# Fitting an antibody to the RelE toxin

An arginine projected from a strand at the heart of this site, with other basic side chains beside it and loops around it. The target was the RelE toxin of the RelE/RelB toxin-antitoxin system from Alphaproteobacteria, and the binder was an antibody Fv. All structures and binding effects were computed, not measured.

Target sequence: MHAVIETNAYLSAAKDAGMSDHERTAVVDMIAANPQIGEIMPGCGGARKLRFAKPGKGKSGGYRVISYFAGDDIPVFLLTVFGKGEKVSLSQGERNALAALTKTLRSTL

Starting design: VH: QVQLVQSGAEVKKPGASVKVSCKAFGYTFTFYTIHWVRQAPGQGLEWVGWILPENGGTNYAQKFQGRVTMTRDTSISTAYMELSRLRSDDTAVYYCARQEIFTDSLDIWGQGTMVTVSS VL: DIQMTQSPSSVSASVGDRVTIACRASESKNIEVNWYQQRPGKAPQLLIYADDTLHSGVPSRFSGSGSGTDFTLTINSLQPEDFATYYCQQSTGNPWTFGGGTKLEIK

This is the structural model for those sequences.
Amino acid sequence: MHAVIETNAYLSAAKDAGMSDHERTAVVDMIAANPQIGEIMPGCGGARKLRFAKPGKGKSGGYRVISYFAGDDIPVFLLTVFGKGEKVSLSQGERNALAALTKTLRSTL
Amino acid sequence: QVQLVQSGAEVKKPGASVKVSCKAFGYTFTFYTIHWVRQAPGQGLEWVGWILPENGGTNYAQKFQGRVTMTRDTSISTAYMELSRLRSDDTAVYYCARQEIFTDSLDIWGQGTMVTVSS
Amino acid sequence: DIQMTQSPSSVSASVGDRVTIACRASESKNIEVNWYQQRPGKAPQLLIYADDTLHSGVPSRFSGSGSGTDFTLTINSLQPEDFATYYCQQSTGNPWTFGGGTKLEIK
């Protein structure tokens, strides 16, 4: 099982998206079991996007979790999260901010 | 305006190769995955693969593995698909399309490139 | 691979009619479906994403619905410009796969 860090930004976004404690735990467990899960987001410094379905299997439910995997000996960082349909795309500034964050994480570690 | 512009129609003999280009306009090329989808005359859409322009990473449909190569040139915002050892059932219109990451959909399509393979 | 079975393969309808096109996935886990419209001689265009959300600029007469394995596209009050072929596509599994298409002919 890989270590997972819920950053303060992620916890704030999860609260704003209405994630329950059960949903947060399920996301952590899924990523801990498969730290490279999700798709690389172009222009975001290697950050990944992962879909997570809400309990209750609603057709309009779910989350997009943004994570960063830097290596086997480093925790996976949960950077932010959005509700499905909350966000269509990332702005130039948002992509640049993610790229800067992942660069900082790599340099510090 | 946001668009993808593809190279012109090609006529090839069996056993040859074809390389189709797809040039991006009006958006940051490295921010979006490019998919290739083909359509034989009178037939449906068939996924060929994708390329991630940021680093050149690719993923090919198993049917095309070993015959398709996708590349890109970020300096001119252009993706390429090369298909080798052509046969008559490769006759199709080949489309490139842009993936929007949060919708997981192909939101912008090129005009298509007709590739005809005939003896 | 997730197979997408689309029905009917073709349909004829009149302007003003309501038309429903079905698409069924071979697996049920968290399937998301997009819909594309392809007019004769043109590239496909995104119509609906995430099962039921209209792409920017798509008229409200189009709607999508579905869950599990069963998905539908509905056109309320068919217009002459809706003469096209419609494709469903799942974006959940690798590879992404398309339905076989439904050709809509206007009487």

Heavy- and light-chain residues carry the prefixes H: and L: and are numbered sequentially along each chain; target residues have no prefix. Each candidate was built on, and compared with, the working design, meaning the best so far.

## H:Ile101Arg + L:Ala50Asn

This variant was predicted to bind worse and was dropped. H:Ile101, in CDR-H3, had rested against Met41 and Lys49, with a backbone hydrogen bond to the lysine, while L:Ala50 in CDR-L2 lay against Lys84. The candidate could not be placed reliably. Arginine beside Lys49 may have been repelled, but either swap could have been responsible.

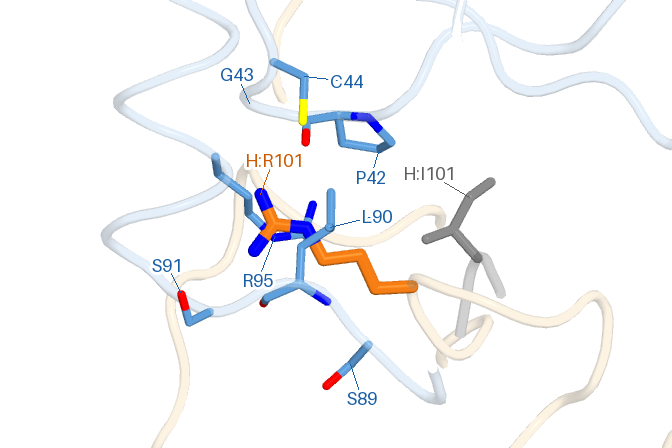
H:Ile101Arg laid onto the working design's pose near Pro42, Gly43 and Leu90, with the old side chain gray, the new one orange and target residues blue. These views use one predicted model apiece and draw its polar contacts as dashes; some don't hold up in repeat predictions, and the text doesn't count them.

## H:Phe31Tyr

Think of H:Phe31Tyr as a downgrade to predicted binding. This CDR-H1 phenylalanine had leaned on the helical residues Gln92 and Arg95, with a backbone hydrogen bond to Arg95. Tyrosine added only a hydroxyl, yet the pose became uncertain, suggesting little tolerance for extra length or polarity.

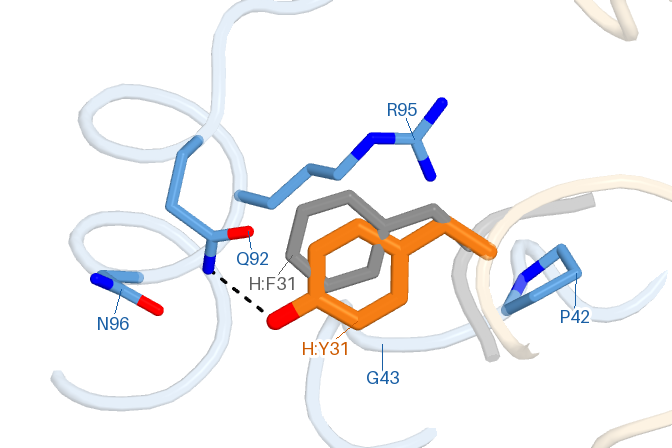
H:Phe31Tyr with Gly43, Gln92, Arg95 and Asn96.

## L:Glu32Asn + L:Ser91Trp

With these swaps, the binder was predicted to hold the target less firmly. L:Glu32 in CDR-L1 had formed salt bridges with Arg51, the central arginine, and Arg64; L:Ser91 in CDR-L3 had hydrogen-bonded to Arg51. No dependable pose emerged. Lost charge, crowding by tryptophan, or both could have explained the result.

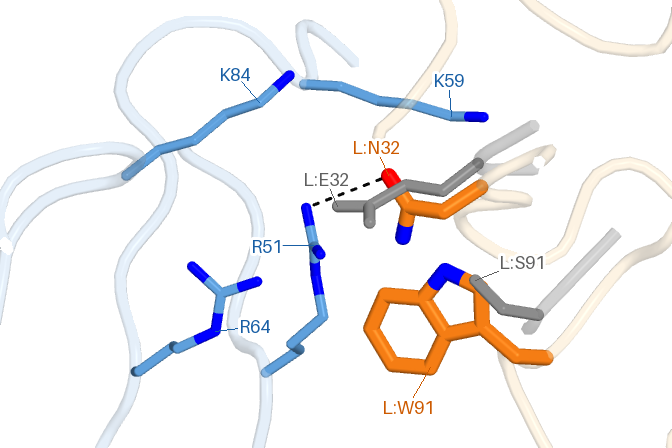
L:Glu32Asn + L:Ser91Trp with Arg51, Lys59, Arg64 and Lys84.

## H:Asp104Thr + L:Asp51Ala

This variant bound worse in the calculation and was set aside. H:Asp104 in CDR-H3 had paired with Lys49 and Arg51, despite the like charge of nearby Glu39, whereas L:Asp51 in CDR-L2 only grazed Lys84. The new contacts were unresolved. Losing the salt bridges seemed the likelier cost, though neither swap was tested alone.

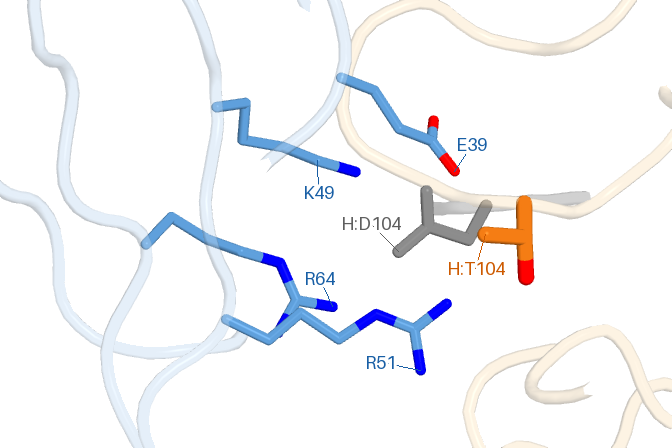
H:Asp104Thr laid onto the working design's pose, with Glu39, Lys49, Arg51 and Arg64.

## H:Phe31Asp

H:Phe31Asp amounted to a step down in predicted binding. An acid near Arg95 might have looked attractive, but it replaced the ring lying against that residue and Gln92, and no trustworthy pose resulted. Together with the tyrosine result, this suggested a preference for a nonpolar partner.

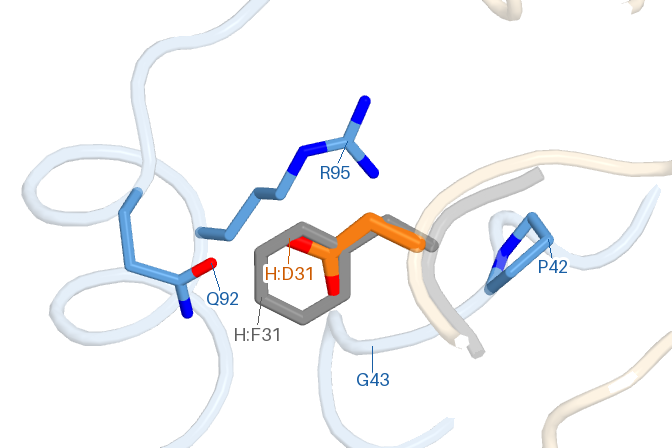
H:Phe31Asp with Pro42, Gly43, Gln92 and Arg95.

## H:Leu52Trp

With H:Leu52Trp, the modelled grip weakened. The CDR-H2 leucine had sat against Pro42 in a target loop. Aromatic rings often stack well on proline, but this candidate found no clear binding position, perhaps because the indole needed too much room.

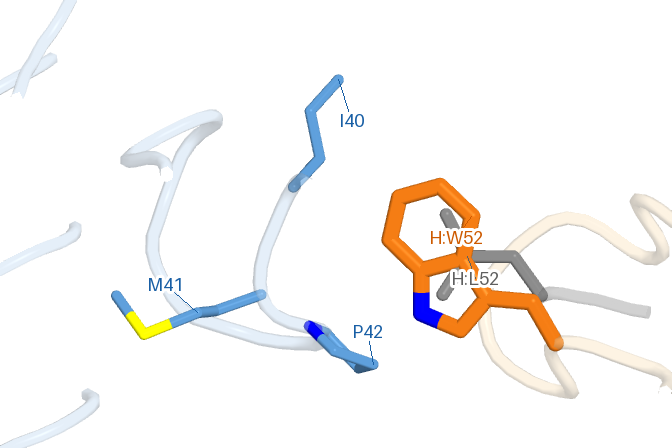
H:Leu52Trp beside Ile40, Met41 and Pro42.

## H:Thr33Met + H:Phe102Asn

This variant was dropped for poorer predicted binding. H:Thr33 in CDR-H1 had only brushed Pro42, but H:Phe102 in CDR-H3 had nestled among Met41, Lys49, Arg64, Ile66, Phe82 and the loop from Lys87 to Leu90. Asparagine was plausibly too polar for that pocket, although the uncertain pose and accompanying swap left the cause open.

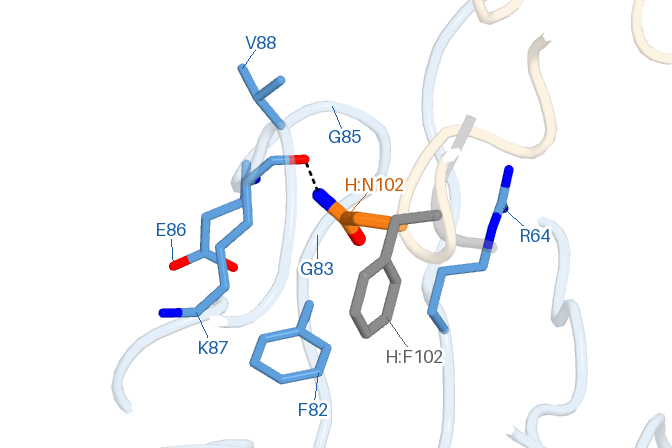
H:Phe102Asn with Arg64, Phe82, Lys87 and Val88.

## H:Phe102Glu + L:Asn30Leu

Think of this pair as a loss in computed affinity. It put a charge where phenylalanine had filled the pocket and replaced the CDR-L1 asparagine that touched Ala53. Neither new side chain could be located with confidence. Burying a carboxylate is costly, but the light-chain swap may also have contributed.

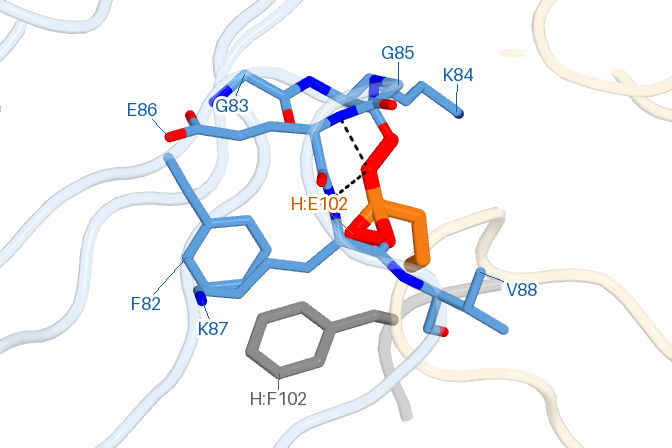
H:Phe102Glu with Phe82, Lys84, Lys87 and Val88.

## H:Phe31Asp + H:Thr33Phe

With these swaps, the binder was expected to hold less tightly. The ring against Gln92 and Arg95 was removed and another introduced near Pro42, leaving no settled pose. H:Phe31Asp had already fared poorly alone, and H:Thr33Phe did not rescue it.

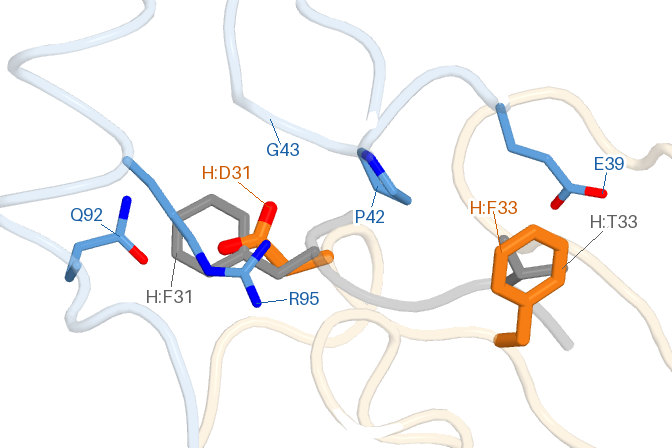
H:Phe31Asp + H:Thr33Phe with Glu39, Pro42, Gln92 and Arg95.

## H:Thr33Ser

The H:Thr33Ser variant was predicted to bind worse and was discarded. Threonine had scarcely reached Pro42, and the serine complex was poorly defined, so the contacts did not explain why a methyl group mattered.

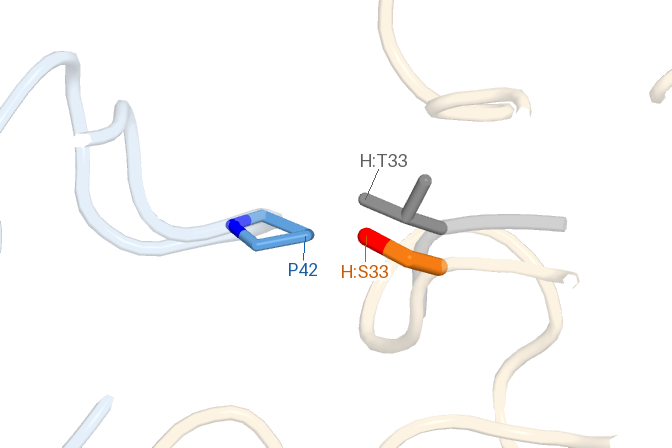
H:Thr33Ser beside Pro42.

## H:Phe102Leu

Think of H:Phe102Leu as a large upgrade to predicted binding; it became the working design. Leucine gave up several of the ring's contacts, including Met41, Ile66 and Phe82, but stayed against the loop from Lys87 to Leu90. A backbone hydrogen bond to Arg64 appeared, and neighbouring H:Ile101 came against Glu39.

A smaller side chain may have let CDR-H3 seat better, while retaining the hydrophobic character that asparagine and glutamate lacked.

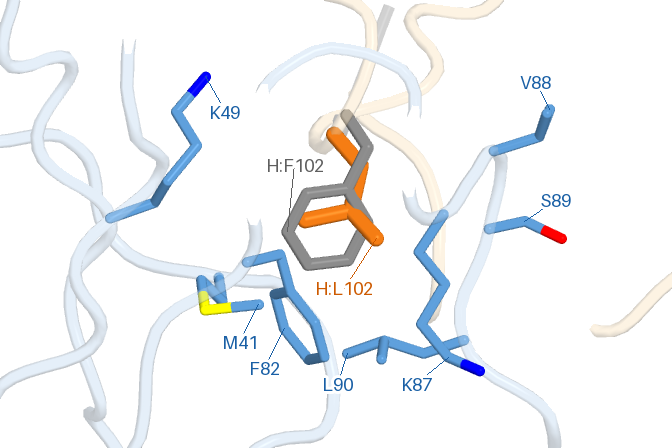
H:Phe102Leu with Met41, Lys49, Phe82 and the loop from Lys87 to Leu90.

## H:Gln99His + L:Asn94Tyr

With this pair, the binder held the target more firmly in the model, and both swaps were carried forward. H:Gln99 in CDR-H3 had hydrogen-bonded to Glu39, which histidine hardly reached. In CDR-L3, where L:Asn94 had made no steady contact, tyrosine now lay against Glu39 and hydrogen-bonded to it.

Glu39 had effectively changed partners. Elsewhere, H:Tyr32 and H:Glu100 gained hydrogen bonds to Ser89, and L:Thr92 gained a backbone hydrogen bond to Arg51. Neither swap could be credited separately.

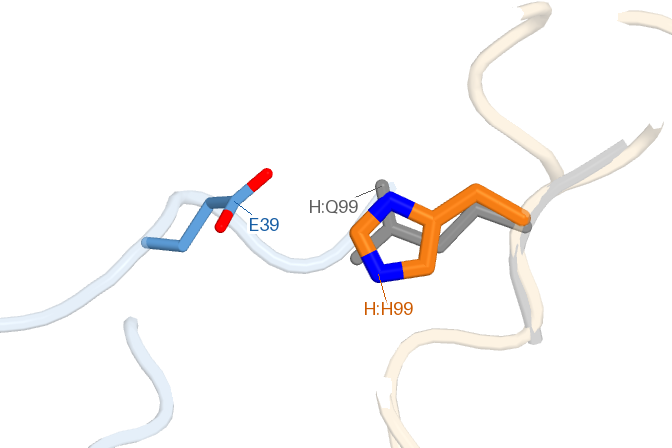
H:Gln99His beside Glu39.

## L:Thr53Glu

The L:Thr53Glu variant was a keeper, predicted to bind better, and became the working design. The CDR-L2 threonine had only skimmed Lys84; glutamate settled against both Lys84 and Gly85, although L:Ser91 lost a hydrogen bond to Arg51. Longer reach probably helped, as may negative charge near a lysine, though the glutamate showed no salt bridge.

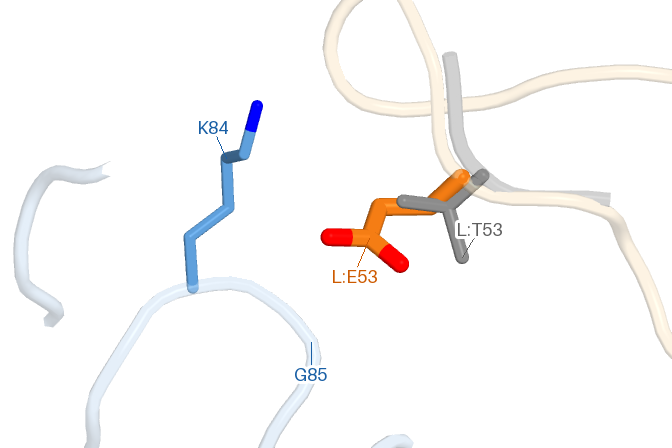
L:Thr53Glu with Lys84 and Gly85.

## H:Glu54Tyr

H:Glu54Tyr counted as a downgrade to computed binding and was not kept. The CDR-H2 glutamate had hydrogen-bonded to the backbone of Gly43, whereas tyrosine made only glancing contact there. The ring apparently offered nothing to replace that bond.

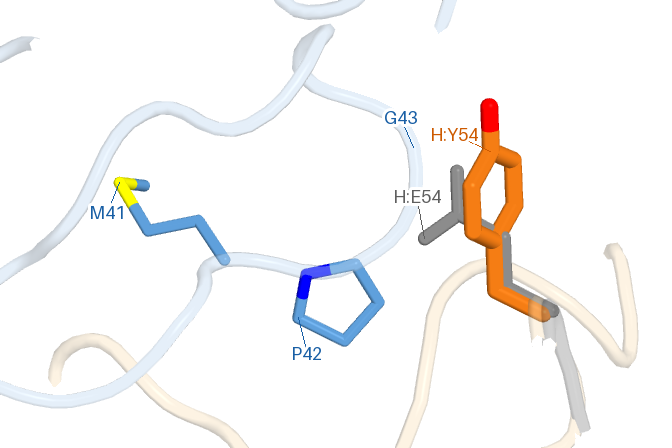
H:Glu54Tyr with Met41, Pro42 and Gly43.

## L:Thr92Gln

With L:Thr92Gln, the binder was predicted to hold about as firmly, so threonine stayed. This CDR-L3 position lost its backbone hydrogen bond to Arg51, but L:Ser91 regained a hydrogen bond to the same arginine. The changes may simply have cancelled.

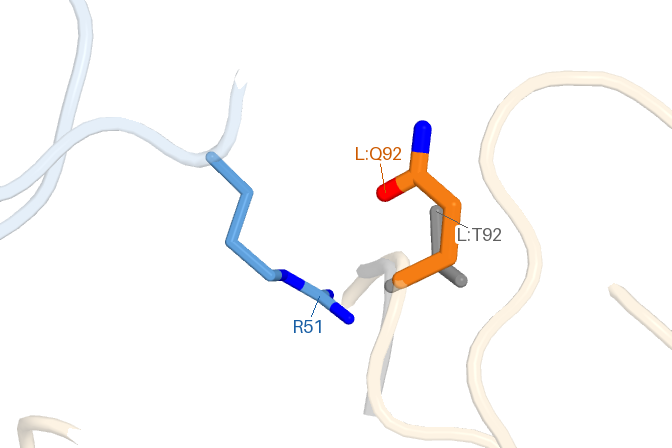
L:Thr92Gln beside Arg51.

## L:Tyr94Arg

The L:Tyr94Arg variant was dropped, its predicted binding weaker. Arginine formed a salt bridge with Glu39, but tyrosine's hydrogen bond and close fit there were lost, as was H:Ile101's contact with Glu39. L:Tyr49 met Val88, and L:Ser91 and L:Thr92 gained hydrogen bonds to Arg51, without making up the difference. A snug fit around Glu39 seemed to matter more than matching its charge.

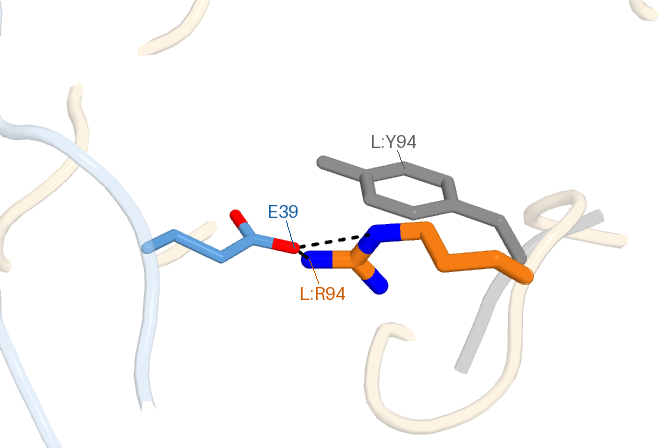
L:Tyr94Arg beside Glu39.

## H:Glu100Asp + H:Asp104Ser

Think of this pair as a large downgrade to predicted binding; neither swap was kept. H:Glu100 had lain along Val88 and Ser89, hydrogen-bonding to the latter, and the shorter aspartate barely reached either. H:Ser104 hydrogen-bonded to Glu39 and Lys49, relieving the like-charge pairing but forfeiting the salt bridges to Lys49 and Arg51.

The binder also shifted. H:Phe31 lost its packing against Gly43 and Arg95, and H:Glu54 its bond to Gly43. In exchange, H:Trp50 met Pro42, and backbone hydrogen bonds joined H:Leu102 to Lys49 and L:Ile31 to Lys59. One or both original acids had probably kept CDR-H3 in register.

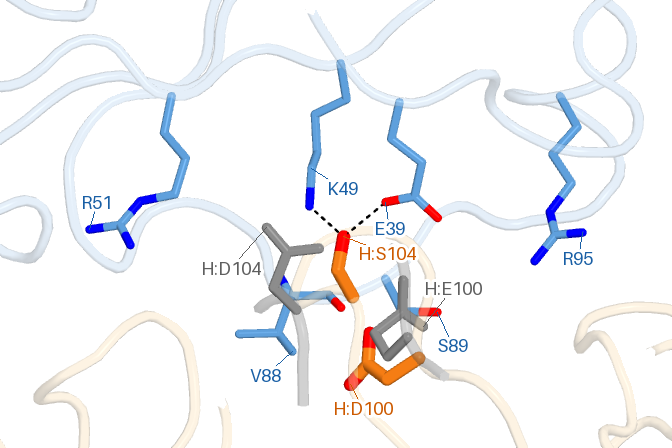
H:Glu100Asp + H:Asp104Ser with Glu39, Lys49, Arg51, Val88 and Ser89.

## H:Gln99His + H:Phe102Leu + L:Thr53Glu + L:Asn94Tyr

The best design overall carried these four swaps. It was predicted to bind far better than the start, with a confidently modelled interface.

Final design: VH: QVQLVQSGAEVKKPGASVKVSCKAFGYTFTFYTIHWVRQAPGQGLEWVGWILPENGGTNYAQKFQGRVTMTRDTSISTAYMELSRLRSDDTAVYYCARHEILTDSLDIWGQGTMVTVSS VL: DIQMTQSPSSVSASVGDRVTIACRASESKNIEVNWYQQRPGKAPQLLIYADDELHSGVPSRFSGSGSGTDFTLTINSLQPEDFATYYCQQSTGYPWTFGGGTKLEIK

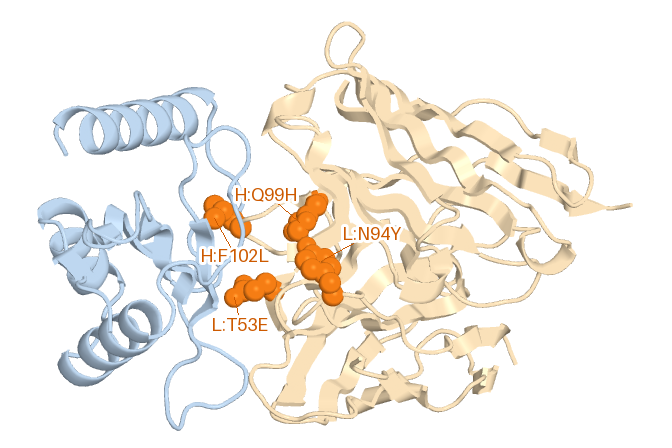
The whole final complex, with the target pale blue, the binder pale orange and side chains that differ from the start as orange spheres.

## What RelE wanted from a binder

The predictions favored a hydrophobic CDR-H3 tip flanked by acids. H:Leu102, the clearest single gain, fitted against the loop from Lys87 to Leu90, beside H:Ile101 on Met41 and Lys49. H:Asp104 and L:Glu32 answered the basic patch of Lys49, Arg51 and Arg64, while H:Glu100 reached Ser89, although these acids and H:Ile101 were only changed in paired swaps.

Around that core, the models preferred phenylalanine at H:31 against the helix, leucine at H:52 and threonine at H:33 near Pro42, and glutamates at H:54 for the Gly43 backbone and L:53 for Lys84. Tyrosine suited L:94 better than arginine, while L:92 tolerated glutamine.

They argued against polar replacements at H:31 and probably H:102, bulky rings at H:52 or H:54, stripping acids from around the basic patch, and trading a close fit at Glu39 for a salt bridge.